# Editing a minibinder against a glutaredoxin domain-containing protein

The target, a glutaredoxin domain-containing protein: MTVKVYSTPTCPYCKLAKEWLTQKGVKFQDINVAEDEAARDEMIEKSGQMGVPVIMIGEKIIVGFDLKALEEALKEAPEE

The starting minibinder: GLSKKAEDKIIRLGISVALAAKEDEKEAIKKAKKWVEENKNDEKAWEKIAEKIIKENADKLSKKKAKIFEKNFKKFFKEAIKAAN

Backbone model:
């Protein structure tokens, strides 16, 4: 299971999302889209959102800090 | 002053602007705060502001990205206004 969090340093909802994932014991890659233009373009293309957070759990894309969507995505994702 | 919830919504709005315009986050957040404070009783003010941002960044924003930005700006602006009131 691959988890990516697209974030920026000042984003409060990004901080909440990362804290929630940590509390659940989920390891994730934190991608700073303020510094990485290619990653920013990938985020926008895949999510349709000009904004953070965007959270990828395997093939699932969650827009914003959406707890219900995050819980559903984790339930469906196999542990690796 | 503004509540913590309103400030968080303003930060989200400003970050969206910074991403679209390839602009410093702190400067974009400062502008977003000013827009919300100046228009706190007019949640439709987003339209003229977004149009100006898109026009000023036409060289950097494809039509697709501009449409995405406009949709997000509308939502984020309205939620920031609601939180500020």
């Amino acid at each position: 299971m691959t988890v990516k969090v697209y974030s920026t340093p000042t984003c409060p909802y990004c901080k909440l999302a990362k804290e929630w994932l940590t509390q659940k014991g989920v390891k994730f890659q934190d991608i700073n889209v303020a510094e990485d233009e290619a990653a920013r373009d990938e985020m926008i293309e895949k999510s349709g959102q000009m904004g953070v957070p965007v959270i990828m759990i395997g093939e699932k894309i969650i827009v914003g800090f959406d707890l219900k969507a995050l819980e559903e995505a984790l339930k469906e994702a196999p542990e690796e | 002053g503004l509540s913590k919830k309103a400030e968080d919504k303003i930060i989200r709005l400003g970050i969206s602007v910074a991403l679209a315009a390839k602009e410093d986050e702190k400067e974009a957040i400062k502008k977003a705060k000013k827009w919300v404070e100046e228009n706190k009783n007019d949640e439709k003010a987003w339209e003229k502001i977004a149009e100006k941002i898109i026009k000023e960044n036409a060289d950097k924003l494809s039509k697709k990205k501009a449409k995405i930005f406009e949709k997000n700006f509308k939502k984020f602006f309205k939620e920031a206004i609601k939180a500020a009131n």

All structures and outcomes here were computed rather than measured, so real binding may differ.

## Candidate 1: L19F+I29L+K65M

With L19F+I29L+K65M, the target was predicted to be held far more weakly than by the starting design. On the binder's first helix, L19 had rested against target R40, M50 and G51, with a backbone hydrogen bond to R40. The bulkier F19 lost that bond and the G51 contact. On the fourth helix, M65 traded lysine's salt bridge with target D41 for packing against I44 and M50, while L29 on the second helix made no lasting contact. The lost polar interactions may have mattered, though no edit was tested alone. The start remained the working design.

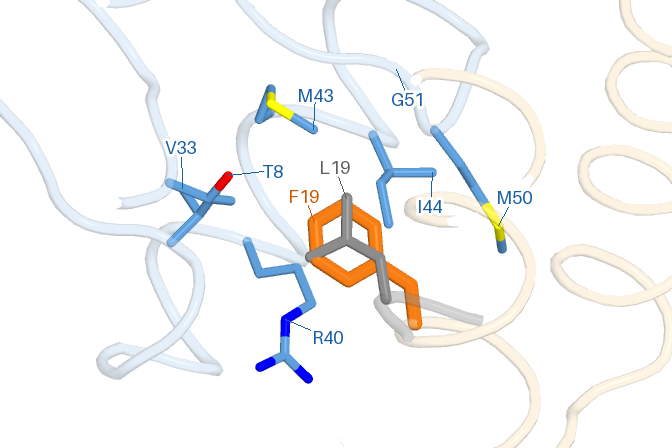
L19F near target R40, M50 and G51, with the old side chain gray, the new one orange and target residues blue. Throughout, dashed lines are the polar contacts of just the one model drawn; a bond that most other predictions lack is treated as absent in the text.

## Candidate 2: S16F

For S16F, predicted affinity showed no real departure from the working design, and the edit was not kept. Binder S16, on the first helix, had hydrogen-bonded to the backbone of target M50; phenylalanine packed against that residue instead. Nearby binder residues gained contacts with target T8 and A34 but lost others with M50 and G51, suggesting an even trade.

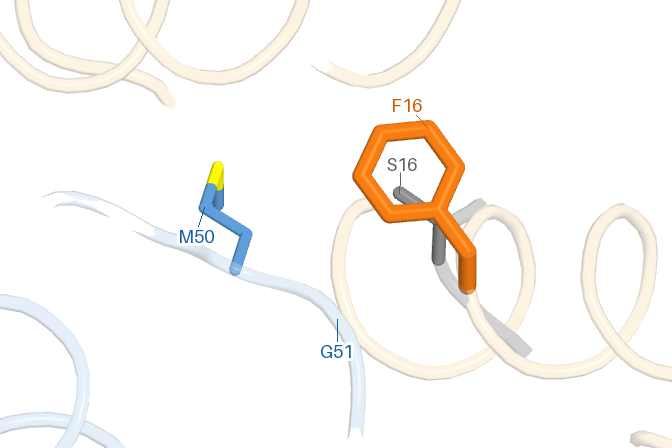
S16F beside target M50 and G51.

## Candidate 3: R12L+S16E

R12L+S16E gave a far worse predicted binder and was dropped. Binder R12 had lacked a steady partner, whereas S16 had bonded to the target backbone at M50. The candidate could not be placed reliably, so its contacts were unknown. Burying a charged glutamate beside methionine was one plausible cost.

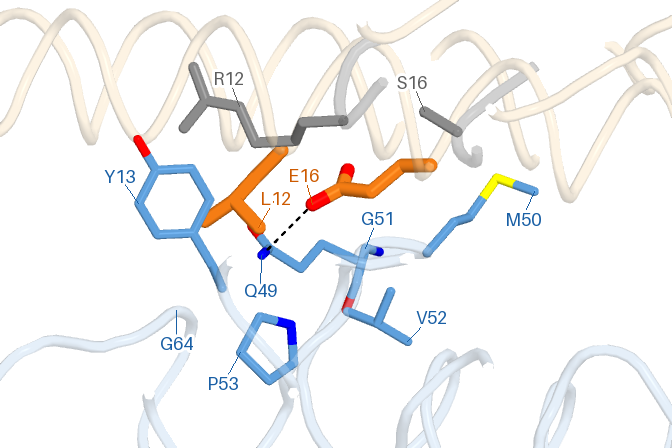
R12L+S16E near target Y13, M50, G51 and V52.

## Candidate 4: N72T

When introduced into the binder, N72T improved predicted binding, and it entered the working design. On the fourth helix, threonine preserved asparagine's packing against target M50 and its hydrogen bond to that backbone, but left Q49. Binder F76 now reached target G51, while S16 lost its hydrogen bond and L19 drew away from target M50 and G51. The compact, branched threonine may have seated this helix better against the target loop.

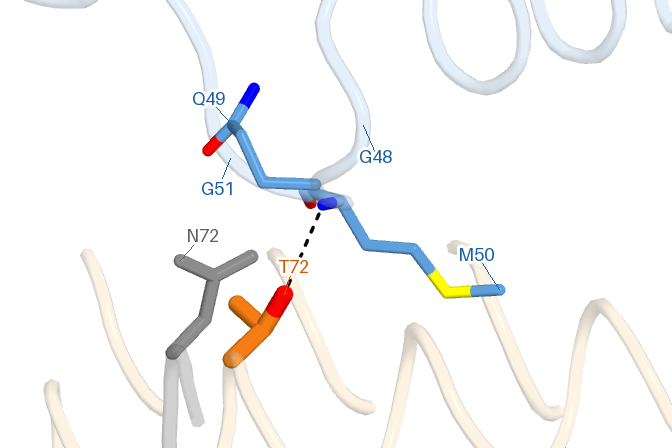
N72T beside target Q49, M50 and G51.

## Candidate 5: L19K+I29M

Adopting L19K+I29M was expected to loosen the hold on the target greatly, so neither edit was kept. Binder L19 had lain against target V33 and R40, and I29 had only grazed T10. No dependable arrangement emerged for the candidate. Lysine probably suited neither the nonpolar valine nor the positive arginine, although I29M could also have contributed.

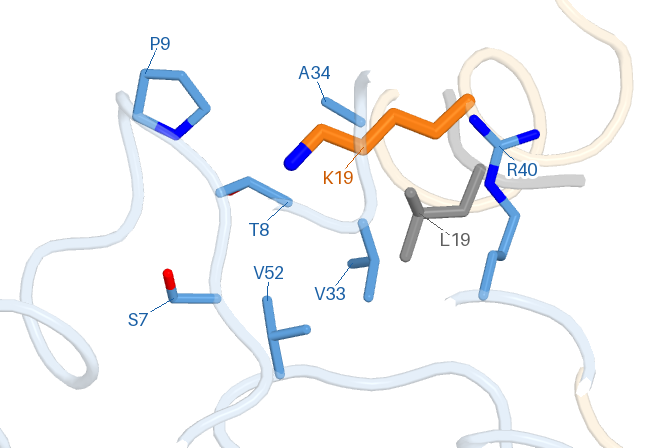
L19K overlaid on the earlier design's pose, near target T8, V33 and R40.

## Candidate 6: K44D

The computed affinity of K44D was about level with the working design, which stayed as it was. This position on the binder's third helix had no steady contact with the target before or after, which probably explained why even a charge reversal was tolerated.

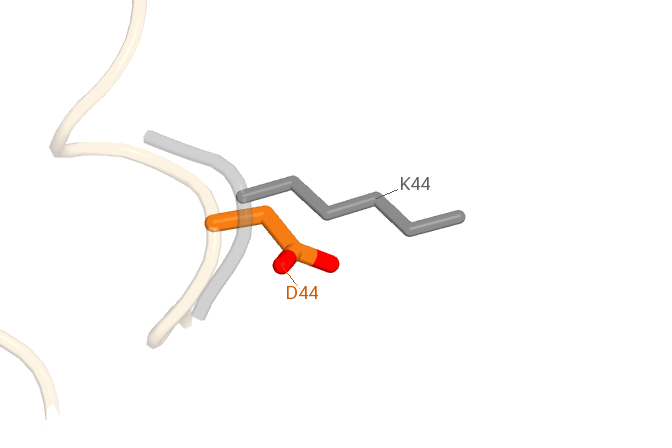
K44D, with no target residue near enough to draw.

## Candidate 7: D8M+K22Q

D8M+K22Q made a much poorer binder in the prediction and was discarded. Binder D8 had leaned on target Y13, and K22, in the loop after the first helix, had formed a salt bridge with target E37. Neutral glutamine could not supply that charge pairing, but the candidate's placement was too uncertain to show what either new residue did.

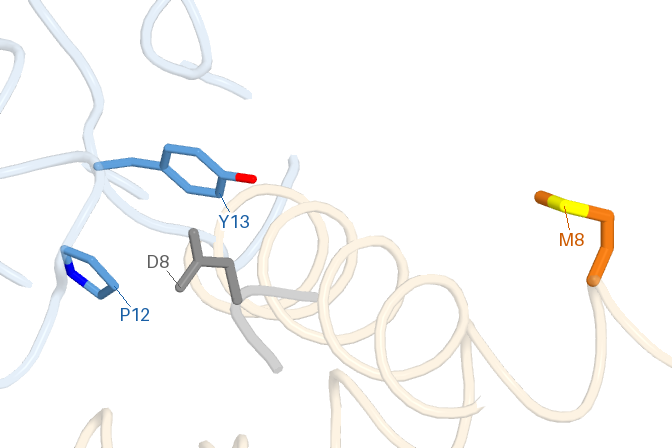
D8M overlaid on the earlier design's pose, beside target P12 and Y13.

## Candidate 8: A20L

Introducing A20L impaired modelled binding, so alanine stayed. Both residues touched target M50 from the first helix, but with leucine, binder K22 no longer packed against target E37. The space may have been too tight for a larger side chain, nudging the adjoining binder loop.

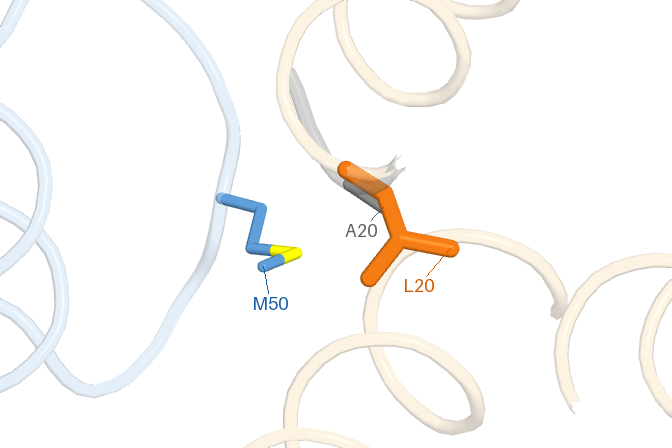
A20L beside target M50.

## Candidate 9: K9A+I29S

With K9A+I29S, the target was expected to be held far less tightly, and the pair was set aside. Binder K9 had only brushed target Y13, as I29 had T10, and the candidate found no reliable position. Such slight contacts did not explain the large decline; replacing isoleucine with a small polar residue might have weakened the binder's own fold.

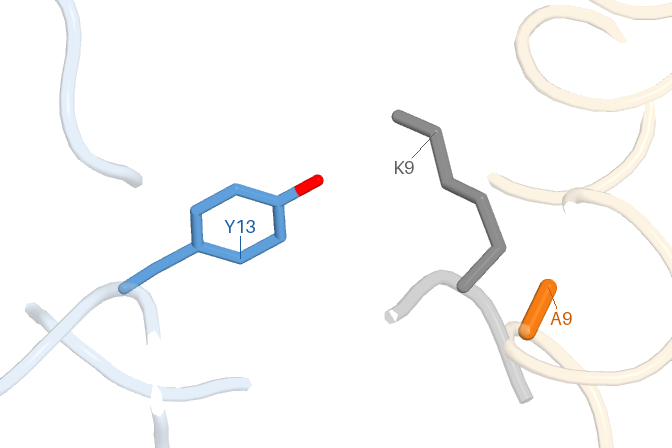
K9A overlaid on the earlier design's pose, beside target Y13.

## Candidate 10: L61Y+K65E

Predicted affinity for L61Y+K65E fell far below the working design, which was retained. Binder L61, in a loop, had skimmed target M50, while K65 had touched M50 and paired with D41. The new complex was uncertain, but glutamate would have replaced attraction to that aspartate with repulsion. Tyrosine's bulk may have added to the cost.

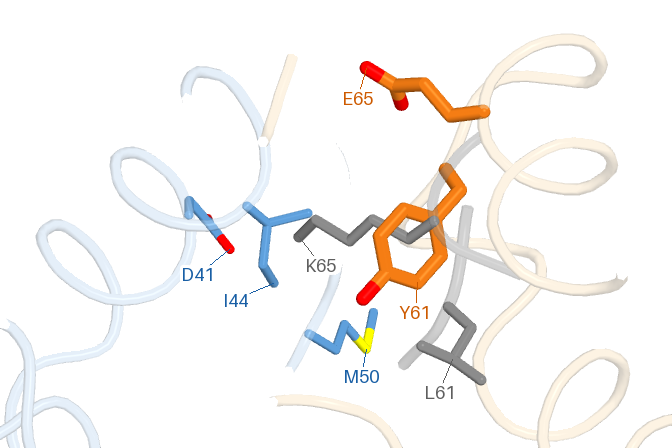
L61Y+K65E overlaid on the earlier design's pose, near target D41, I44 and M50.

## Candidate 11: R12M+K65R

R12M+K65R produced a better predicted binder and became the working design. Where binder R12 had lacked a stable contact, M12 nestled among target C11, P12, Y13 and V52, a largely nonpolar patch suited to a flexible hydrophobic chain. Binder R65 kept lysine's contacts with target D41 and M50, adding packing against I44 and a salt bridge with E45. Binder K64 also paired with target E45. Either edit, or both, could have supplied the gain.

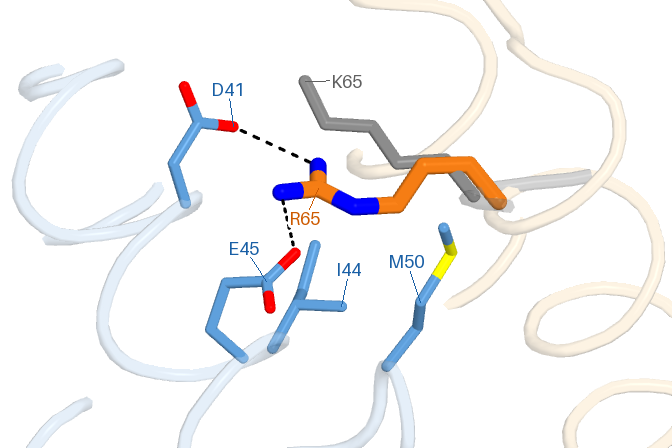
K65R among target D41, I44, E45 and M50.

## Candidate 12: S16V+K33R+E37L

Once introduced, S16V+K33R+E37L strengthened computed binding, and all three edits were carried forward. Binder S16 had by now only grazed target M50, and V16 lightly brushed M50 and G51. Binder positions 33 and 37, on the second helix, had no steady target partner in either form. Binder L19 replaced E25 in packing against target T8, and both salt bridges to target E45 disappeared. These contacts did not clearly explain the improvement.

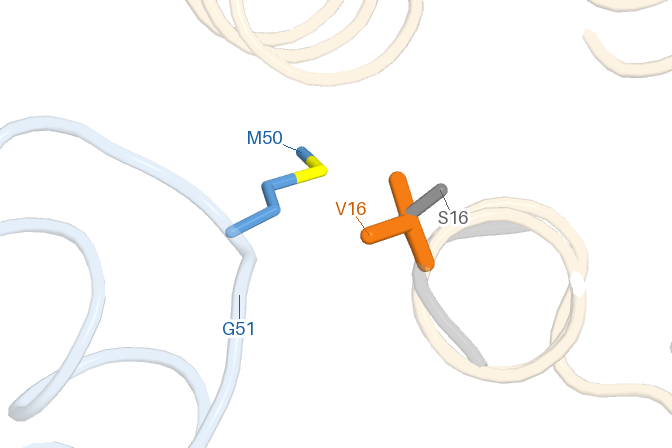
S16V beside target M50 and G51.

## Candidate 13: I15Q+K22E+F69V

Taking up I15Q+K22E+F69V was predicted to weaken the grip on the target severely, so the working design stood. On the first helix, Q15 kept isoleucine's contact with target C11 and added hydrogen bonds to T8 and T10, though binder E25 lost its own bond to T8. On the fourth, V69 still met target M50, with a smaller side chain than phenylalanine. Binder E22, however, put a negative charge beside target E37, formerly its salt-bridge partner. That repulsion may have outweighed the new hydrogen bonds.

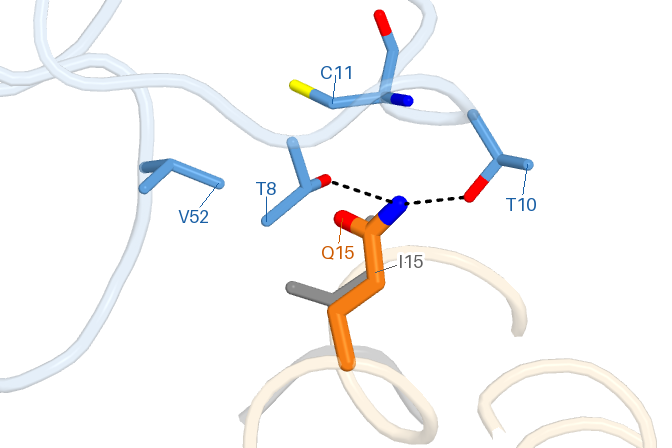
I15Q near target T8, T10, C11 and V52.

## Candidate 14: R65K

Modelled affinity for R65K was about the same as for the working design, so arginine stayed. Lysine retained the salt bridge with target D41 but gave up packing against D41, I44 and M50. This suggested that positive charge was what mattered here, and that R12M had driven the gain in candidate 11, although the binder had changed since then.

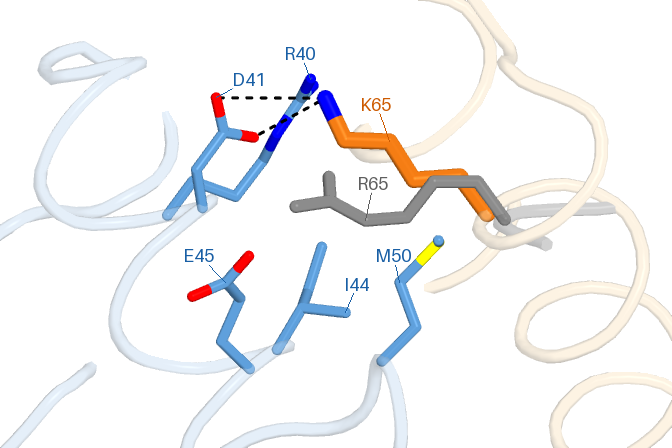
R65K near target D41, I44 and M50.

## Candidate 15: T72D+A84L

T72D+A84L yielded a worse predicted binder and was not adopted. Binder D72 still hydrogen-bonded to the backbone of target M50, but packed against Q49 instead of M50. Binder I68 lost target I44 and F76 lost target G51, despite new contacts on the first two helices. Position 84, near the binder's end, had no steady partner either way. The charged aspartate was thus the likelier cause, perhaps by unseating the fourth helix.

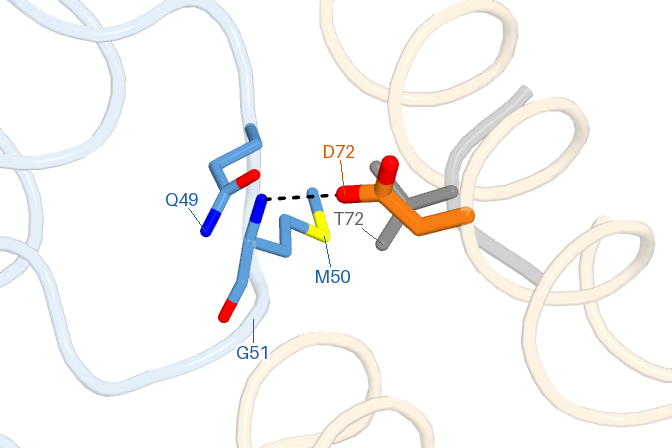
T72D beside target Q49, M50 and G51.

## Candidate 16: V16E+I68R

When placed in the binder, V16E+I68R sharply impaired predicted binding, and it was rejected. Binder V16 had lain near target M50 and G51, and I68 against I44 and Q49. The binder now adopted a different pose, in which R68 formed a salt bridge with target E19 and E16 sat close to that same negative charge. Putting charges at two nonpolar positions probably made the original arrangement unfavorable.

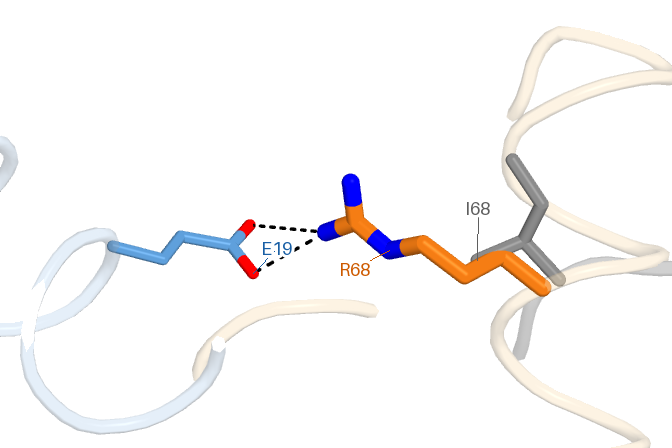
I68R beside target E19, with the old binder overlaid on the new pose.

## The resulting design

The best design overall was candidate 12, carrying R12M+S16V+K33R+E37L+K65R+N72T. It was predicted to bind far better than the start, with a confidently modelled interface.

Its sequence: GLSKKAEDKIIMLGIVVALAAKEDEKEAIKKARKWVLENKNDEKAWEKIAEKIIKENADKLSKKRAKIFEKTFKKFFKEAIKAAN

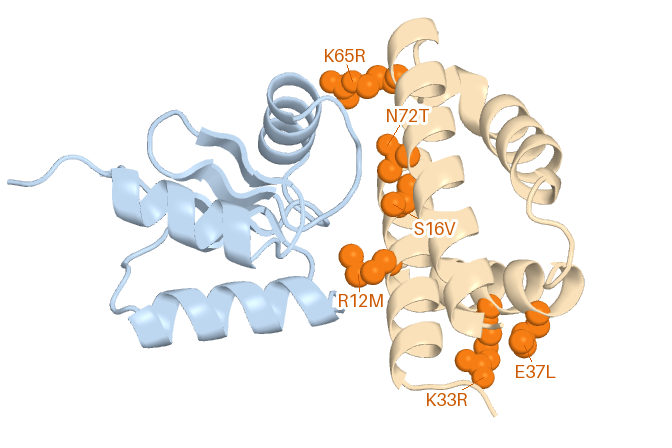
The whole final complex, with the target pale blue, the binder pale orange and side chains that differ from the start as orange spheres.

## What this target wanted from a binder

The predictions favored nonpolar coverage of two areas. Around target C11, P12 and Y13, the binder supplied I11, M12 and I15, flanked by D8 and K9. Along target I44 and the Q49 to G51 loop, it supplied I68, F69 and F76, with a compact, neutral T72 bonding to the backbone of M50. They also favored leucine at binder position 19, against target T8, V33 and R40, a small residue at 20 and an uncharged one at 16.

The favored polar contacts were a positive charge at binder position 22 for target E37, lysine or arginine at 65 for target D41, and hydrogen bonds from binder E25, which was never edited, to target T8 and T10.

The predictions argued against extra bulk at binder position 20, acidic residues at 16, 22, 65 or 72, and basic ones at 19 or 68. Every candidate that replaced binder I29 also fared poorly, despite its slight contact with the target. Apart from position 20, these cautions came from combined edits, so each individual cause remained an inference.